Substitutions in a minibinder against Prevotellaceae ClpS

The starting design was a helical minibinder of 76 residues, modelled against a largely helical surface of the ATP-dependent Clp protease adapter protein ClpS from Prevotellaceae. All structures and binding effects described here were computed, not measured.

Target sequence: MAKVNEKVKDKINQKISEPRKYKILMYNDEVTTMDFVVHLLMHVFNKNKAVAYELMMTIHQKGSALVGVYSYDVAQTKMEQAKEIIAHSGFPLVIKCLIDK

Starting design: SLGALSRLFKANGASGNRIESAELLKAFMQFIMRDIRDDPEGQERMLALFKRYAADSAEKLRAQDEVEAEVRRAAQ

Folding the sequences together gives this model.
């Protein structure tokens, strides 16, 4: 009992001390081309080609996909880079950055 | 090109055209599998996604065929 309670306490303390993470989501639309999505995933979000295709297919099939989970500073940088590229393209592609529990 | 295939893929999904959807899916699968031929684990995962997508599309097309058959029977 005491040994088990100590392990639970240690896991709780470890979880509290871990830095917060942010998830980035990408949403499907009827205008944005698949090659643009793959390009963005590879060059801003550093996905290899196979993973980029998987994510693109998931976005098309499910309506959205989790692109990645990052630290605050990395997520903000990636959001800024992606939003700039999207704005210059004129595509209505939507990305969101949310806190990851 | 990937862009042209992407537009046709989205249009077929909205239209429900079985013949064009099957042709688009095949062309898309062939393009992607060739493009990731150096990643066997990625190919395996992608093939599983294509199979799931094809199964979902076949289910929708079967439902459409059943409705058409009922309409034809009712018109007789």
């Amino acid at each position: 009992m005491a040994k088990v309670n100590e392990k639970v306490k240690d896991k709780i303390n470890q979880k509290i001390s871990e830095p917060r993470k942010y998830k980035i989501l990408m949403y499907n639309d009827e205008v944005t081309t698949m090659d643009f999505v793959v390009h963005l995933l590879m060059h801003v979000f550093n996905k290899n080609k196979a993973v980029a295709y998987e994510l693109m297919m998931t976005i098309h099939q499910k309506g959205s996909a989790l692109v990645g989970v990052y630290s605050y500073d990395v997520a903000q940088t990636k959001m800024e880079q992606a939003k700039e590229i999207i704005a210059h393209s004129g595509f209505p592609l939507v990305i969101k950055c949310l806190i990851d529990k | 090109s990937l862009g042209a295939l992407s537009r046709l893929f989205k249009a077929n999904g909205a239209s429900g055209n079985r013949i064009e959807s099957a042709e688009l899916l095949k062309a898309f699968m062939q393009f992607i599998m060739r493009d990731i031929r150096d990643d066997p684990e990625g190919q395996e995962r992608m093939l599983a996604l294509f199979k799931r997508y094809a199964a979902d599309s076949a289910e929708k097309l079967r439902a459409q065929d059943e409705v058409e058959a009922e309409v034809r029977r009712a018109a007789q």

The binder's N-terminal loop and helix 1 lay against target D29, E30, T32, M34, D35 and H60. Helix 2 reached from target M34 to K49, A50 and Y53, while helix 3 ran along target Y53, E54, M57, H60 and Q61. Each variant was made from the best design at that point, termed the parent.

1. I32W replaced a helix 2 isoleucine that rested against target Y53. The variant was predicted to perform far worse than the parent and could not be placed reliably on the target. The indole was probably too large for the space beside the tyrosine.

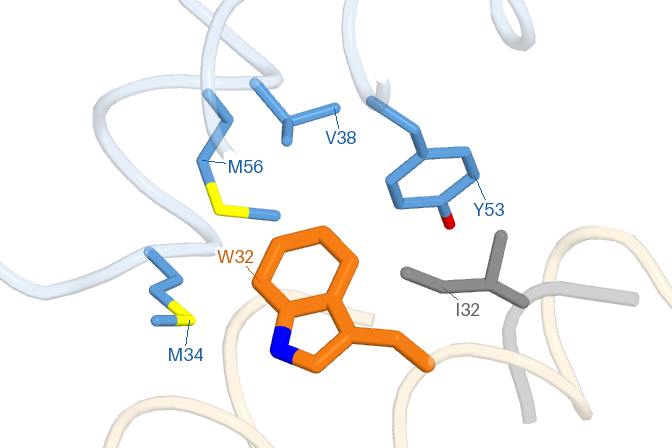
I32W overlaid on the parent's pose, with the old side chain gray, the new one orange, and target M34, V38, Y53 and M56 blue. Dashes in these pictures mark polar contacts in a single prediction; some don't hold up in repeat predictions, and the text doesn't count them.

2. M46E changed a helix 3 methionine that lay against target Y53 and E54. The substitution was predicted to disfavor binding strongly, and no dependable complex emerged. A likely cause was the exchange of nonpolar packing for a negative charge beside target E54.

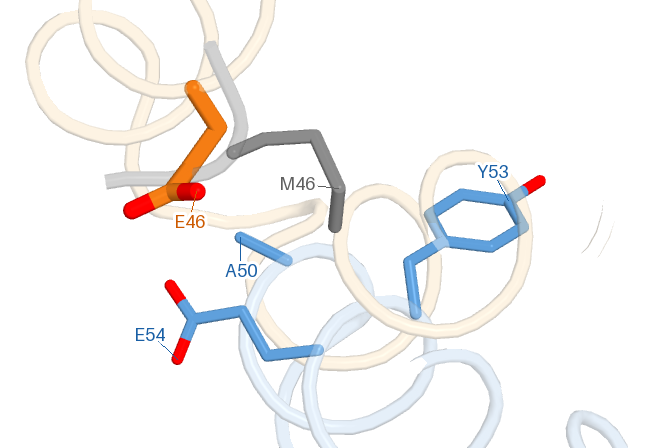
M46E overlaid on the parent's pose, near target A50, Y53 and E54.

3. K10G removed a helix 1 lysine that hydrogen-bonded to the backbone of target D29 and T32, formed a salt bridge with D29, and touched E30 and H60. The computed binding call was essentially no change, and the parent was kept. Glycine only grazed target H60, suggesting that the lysine's polar contacts had offered little net benefit.

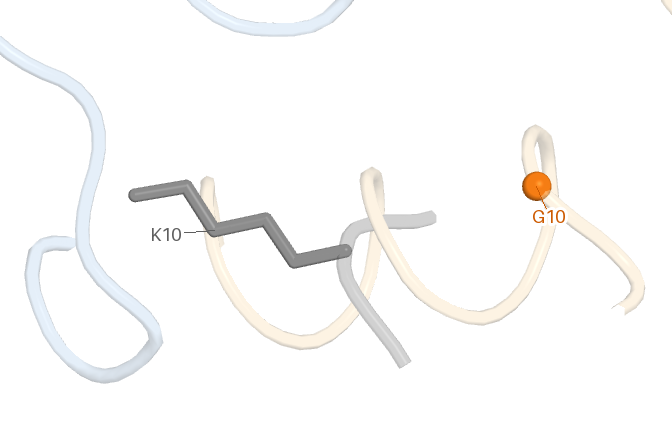
K10G, with the parent overlaid on the variant's pose.

4. I36R and M46H were introduced together. Binder I36, in helix 2, had contacted target K49, A50 and Y53, and binder M46 had contacted target Y53 and E54. Predicted performance fell far below the parent's, with no well-defined binding mode. Arginine may have been repelled by target K49, or histidine may have packed poorly, but the effects were not separated.

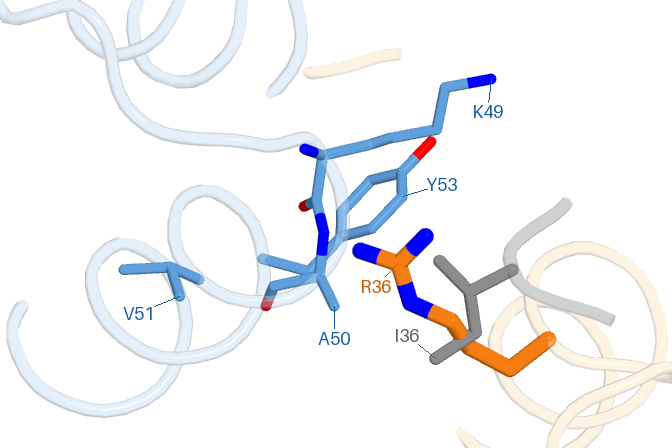
I36R overlaid on the parent's pose, near target K49, A50, V51 and Y53.

5. I36K alone replaced the isoleucine beside target K49, A50 and Y53. It strongly disfavored modelled binding and left the binder's placement uncertain. This position probably needed a compact nonpolar group and suffered from a positive charge so near the target's lysine.

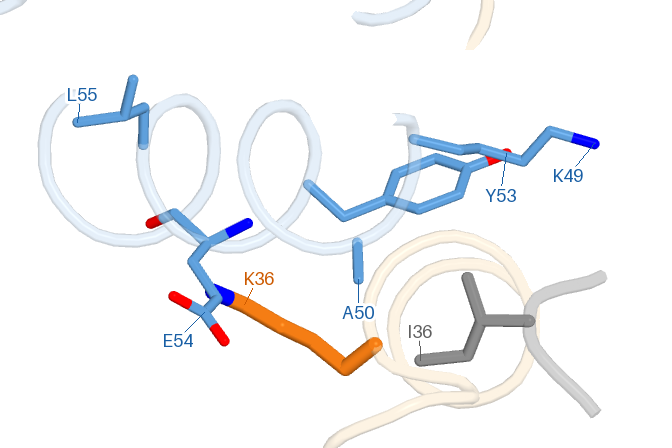
I36K overlaid on the parent's pose, near target K49, A50, Y53 and E54.

6. F28L shortened a helix 2 residue that contacted target M34, M56 and M57. The predicted binding call was a large gain, and the variant became the parent. Leucine retained contact with target M34 and M57 as the binder shifted. Binder L5 now met target M34, and binder N17 hydrogen-bonded to the backbone of target D29 and T32. The smaller side chain may have let the binder settle more favorably against the methionines.

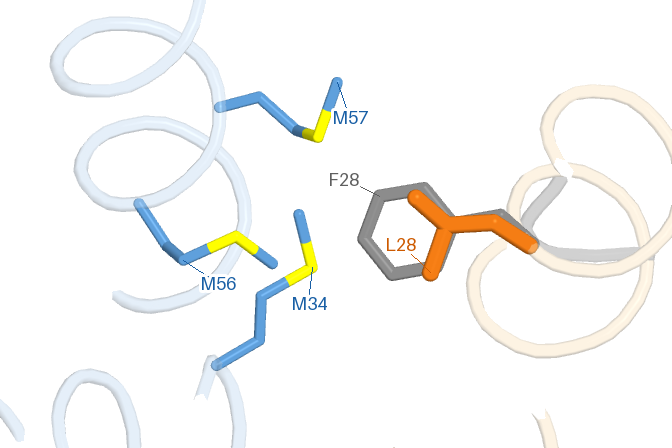
F28L beside target M34, M56 and M57.

7. I32Y put tyrosine in place of the isoleucine resting on target Y53. The variant was predicted to perform far worse than the parent, and its contacts could not be assigned with confidence. Together with I32W, this suggested too little room for a large aromatic group.

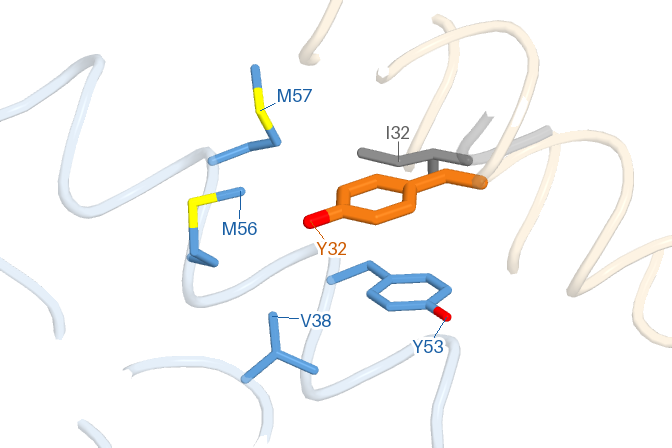
I32Y beside target V38, Y53, M56 and M57.

8. L2S altered an N-terminal loop leucine that, in the parent, leaned on target H39. The substitution was predicted to favor binding and was carried forward. Serine made no persistent target contact, but binder S6 gained a hydrogen bond to target D35, and binder L49 reached target M57. Releasing the loop may have allowed the helices to seat better.

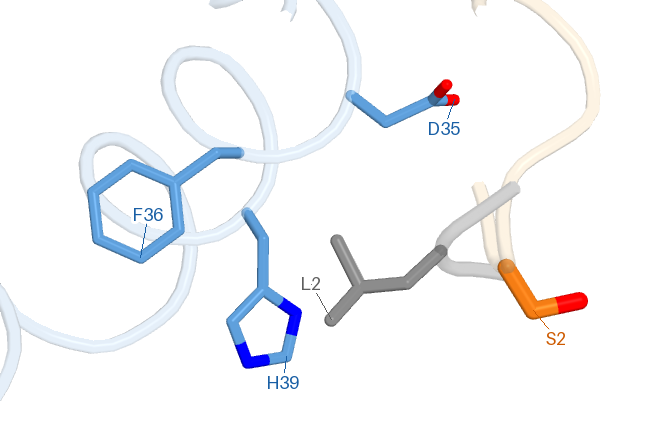
L2S beside target D35, F36 and H39.

9. G3S added a side chain to the adjacent loop glycine, which only brushed target D35. The computed binding call was a large loss, without a reliable bound arrangement. So slight a contact did not explain the result, although the loop may have required a backbone conformation that glycine adopts more readily.

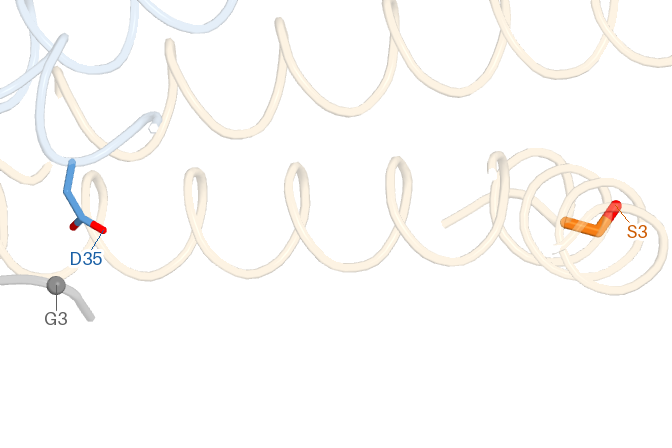
G3S overlaid on the parent's pose, near target D35.

10. M46L exchanged the methionine against target Y53 and E54 for leucine. Predicted performance was about level with the parent, which was retained. Leucine preserved those contacts, and binder N17 gained a hydrogen bond between its backbone and that of target E30. A nonpolar side chain of similar size appeared sufficient here.

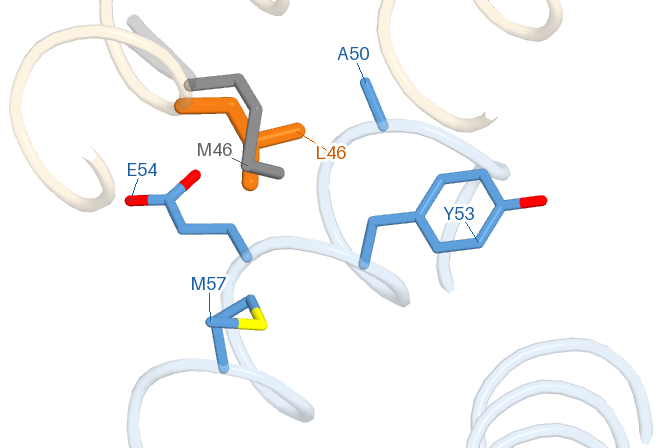
M46L beside target A50, Y53, E54 and M57.

11. G42L and L49Y both enlarged helix 3 residues. The glycine had lightly touched target A50, and the leucine had lain across target E54 and M57. The pair was predicted to disfavor binding strongly, and no trustworthy placement was obtained. Either substitution could have crowded the opposing target helix.

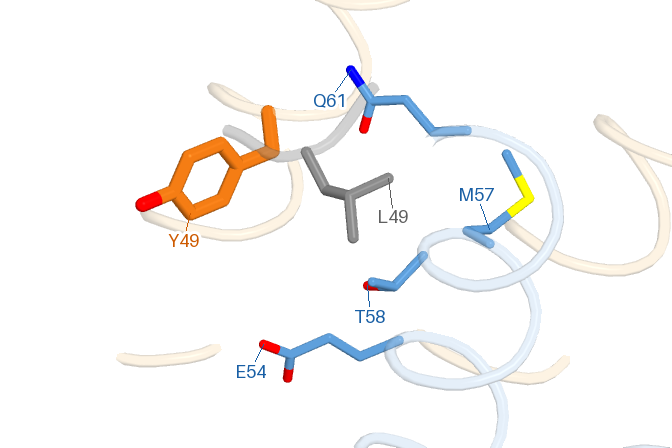
L49Y overlaid on the parent's pose, near target E54, M57, T58 and Q61.

12. A4H replaced a helix 1 alanine whose backbone hydrogen-bonded to target D35. The predicted binding call was no appreciable change, so the parent stood. Histidine made only marginal contact with that aspartate, implying that little depended on this position.

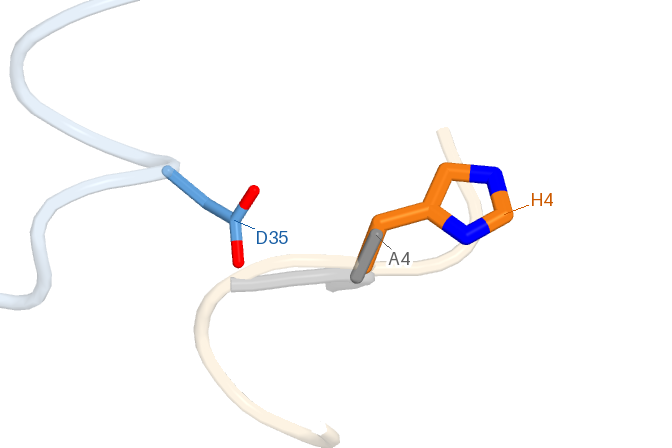
A4H beside target D35.

13. N17S was combined with M46W. The binder's loop residue N17 had hydrogen-bonded to the backbone of target D29 and T32, touched E30, and bonded through its own backbone to H60. Binder M46 had contacted target Y53 and E54. The variant performed far worse than the parent in the prediction. Serine kept the hydrogen bonds but lost target E30. Tryptophan kept the methionine's contacts and added target M57, which binder F50 no longer reached. The indole may have displaced that phenylalanine, although neither substitution was tested alone.

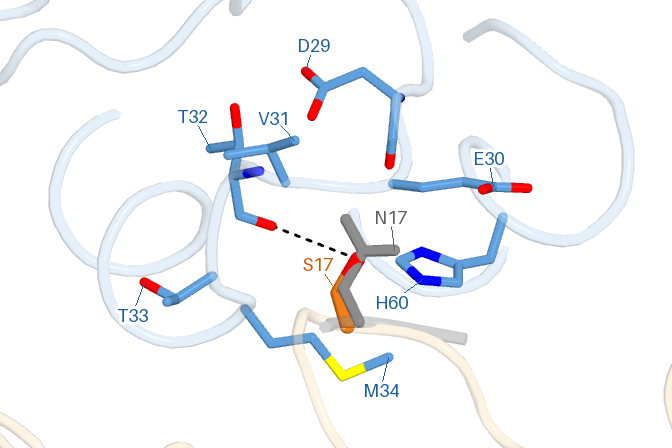
N17S beside target D29, E30, T32 and H60.

14. A58P and Q64R changed helix 4 residues that had no sustained contact with the target. Together they were predicted to favor binding, and the variant became the parent. Neither new residue engaged the target, while binder L28 lost contact with target M57 and binder D56 lost a hydrogen bond to target Q61. The contacts did not account for the gain, which might have reflected a change in the binder's own conformation.

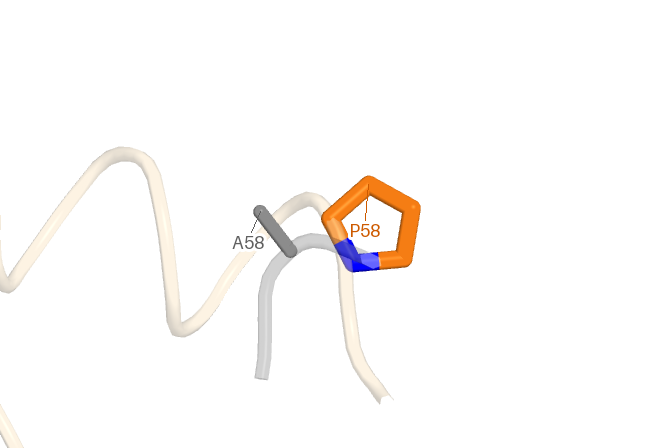
A58P, with the preceding design overlaid on the variant's pose.

15. G16I replaced a loop glycine that skimmed target E30. The computed binding call was a loss. Isoleucine nevertheless packed against target T33 and M34, and the backbone of binder R52 gained a hydrogen bond to target Q61. Strain from a branched residue in the loop may have outweighed these additions.

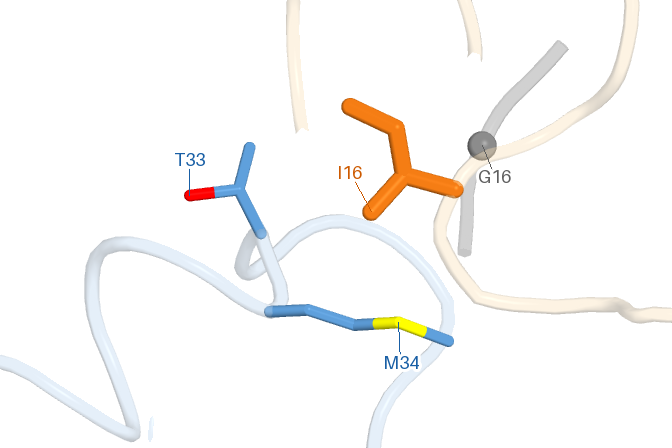
G16I near target T33 and M34, with the parent overlaid on the variant's pose.

16. F50K replaced the helix 3 phenylalanine that sat against target M57. The variant was predicted to perform worse than the parent, which was kept. Lysine held no stable target contact. Elsewhere, binder N17 and D56 gained hydrogen bonds to target E30 and Q61, respectively, and binder L28 again met target M57. These apparently did not compensate for the lost packing between ring and methionine.

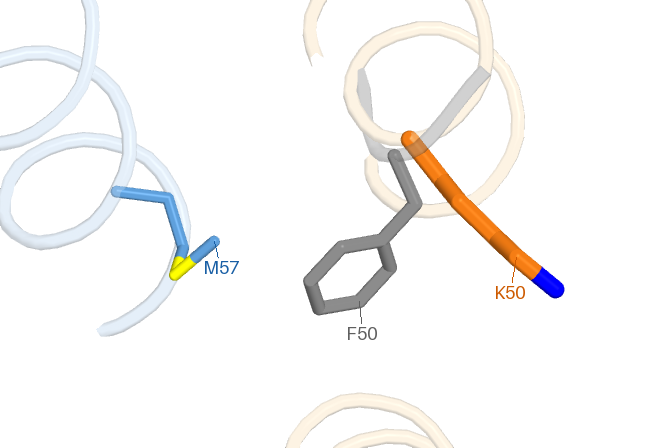
F50K beside target M57.

The best design overall was variant 14, which carried L2S, F28L, A58P and Q64R. It was predicted to bind far better than the starting design, and its interface was modelled with confidence.

Final design: SSGALSRLFKANGASGNRIESAELLKALMQFIMRDIRDDPEGQERMLALFKRYAADSPEKLRARDEVEAEVRRAAQ

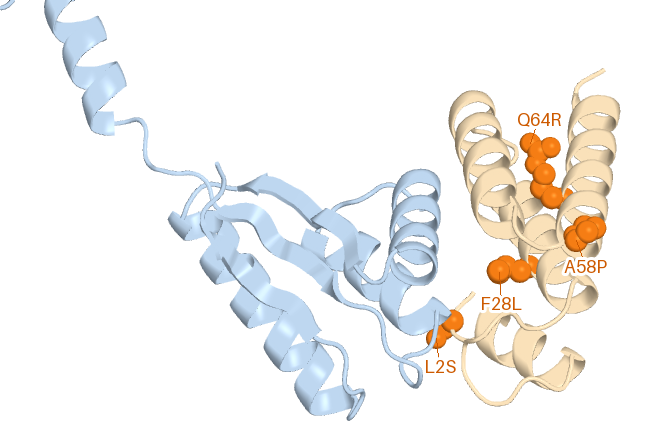
The final complex, with the target pale blue, the binder pale orange, and side chains that differ from the start shown as orange spheres.

The predictions favored closely fitted nonpolar side chains over target M34, Y53 and M57. Binder L5, F9, I19 and L28 gathered around target M34, with leucine much preferred to phenylalanine at position 28. Target Y53 was best served by isoleucine at binder positions 32 and 36 and by methionine or leucine at 46, while binder L49, F50 and Y53 covered target M57.

Polar contacts bordered this patch. Binder N17 hydrogen-bonded to the backbone of target D29 and T32, and binder S6 to target D35. Binder R18, D35 and R45 formed salt bridges with target E30, K49 and E54, respectively, although their contributions were not tested.

The predictions argued against large aromatics at binder position 32, lysine at 36 or 50, glutamate at 46, and the larger residues tried in place of loop glycines 3 and 16. Added bulk at 42, 46 and 49 was also suspect, but appeared only in paired substitutions. Serine was preferred to leaucine at position 2. Overall, predicted binding seemed to depend more on side chains that fitted the surface than on additional contacts.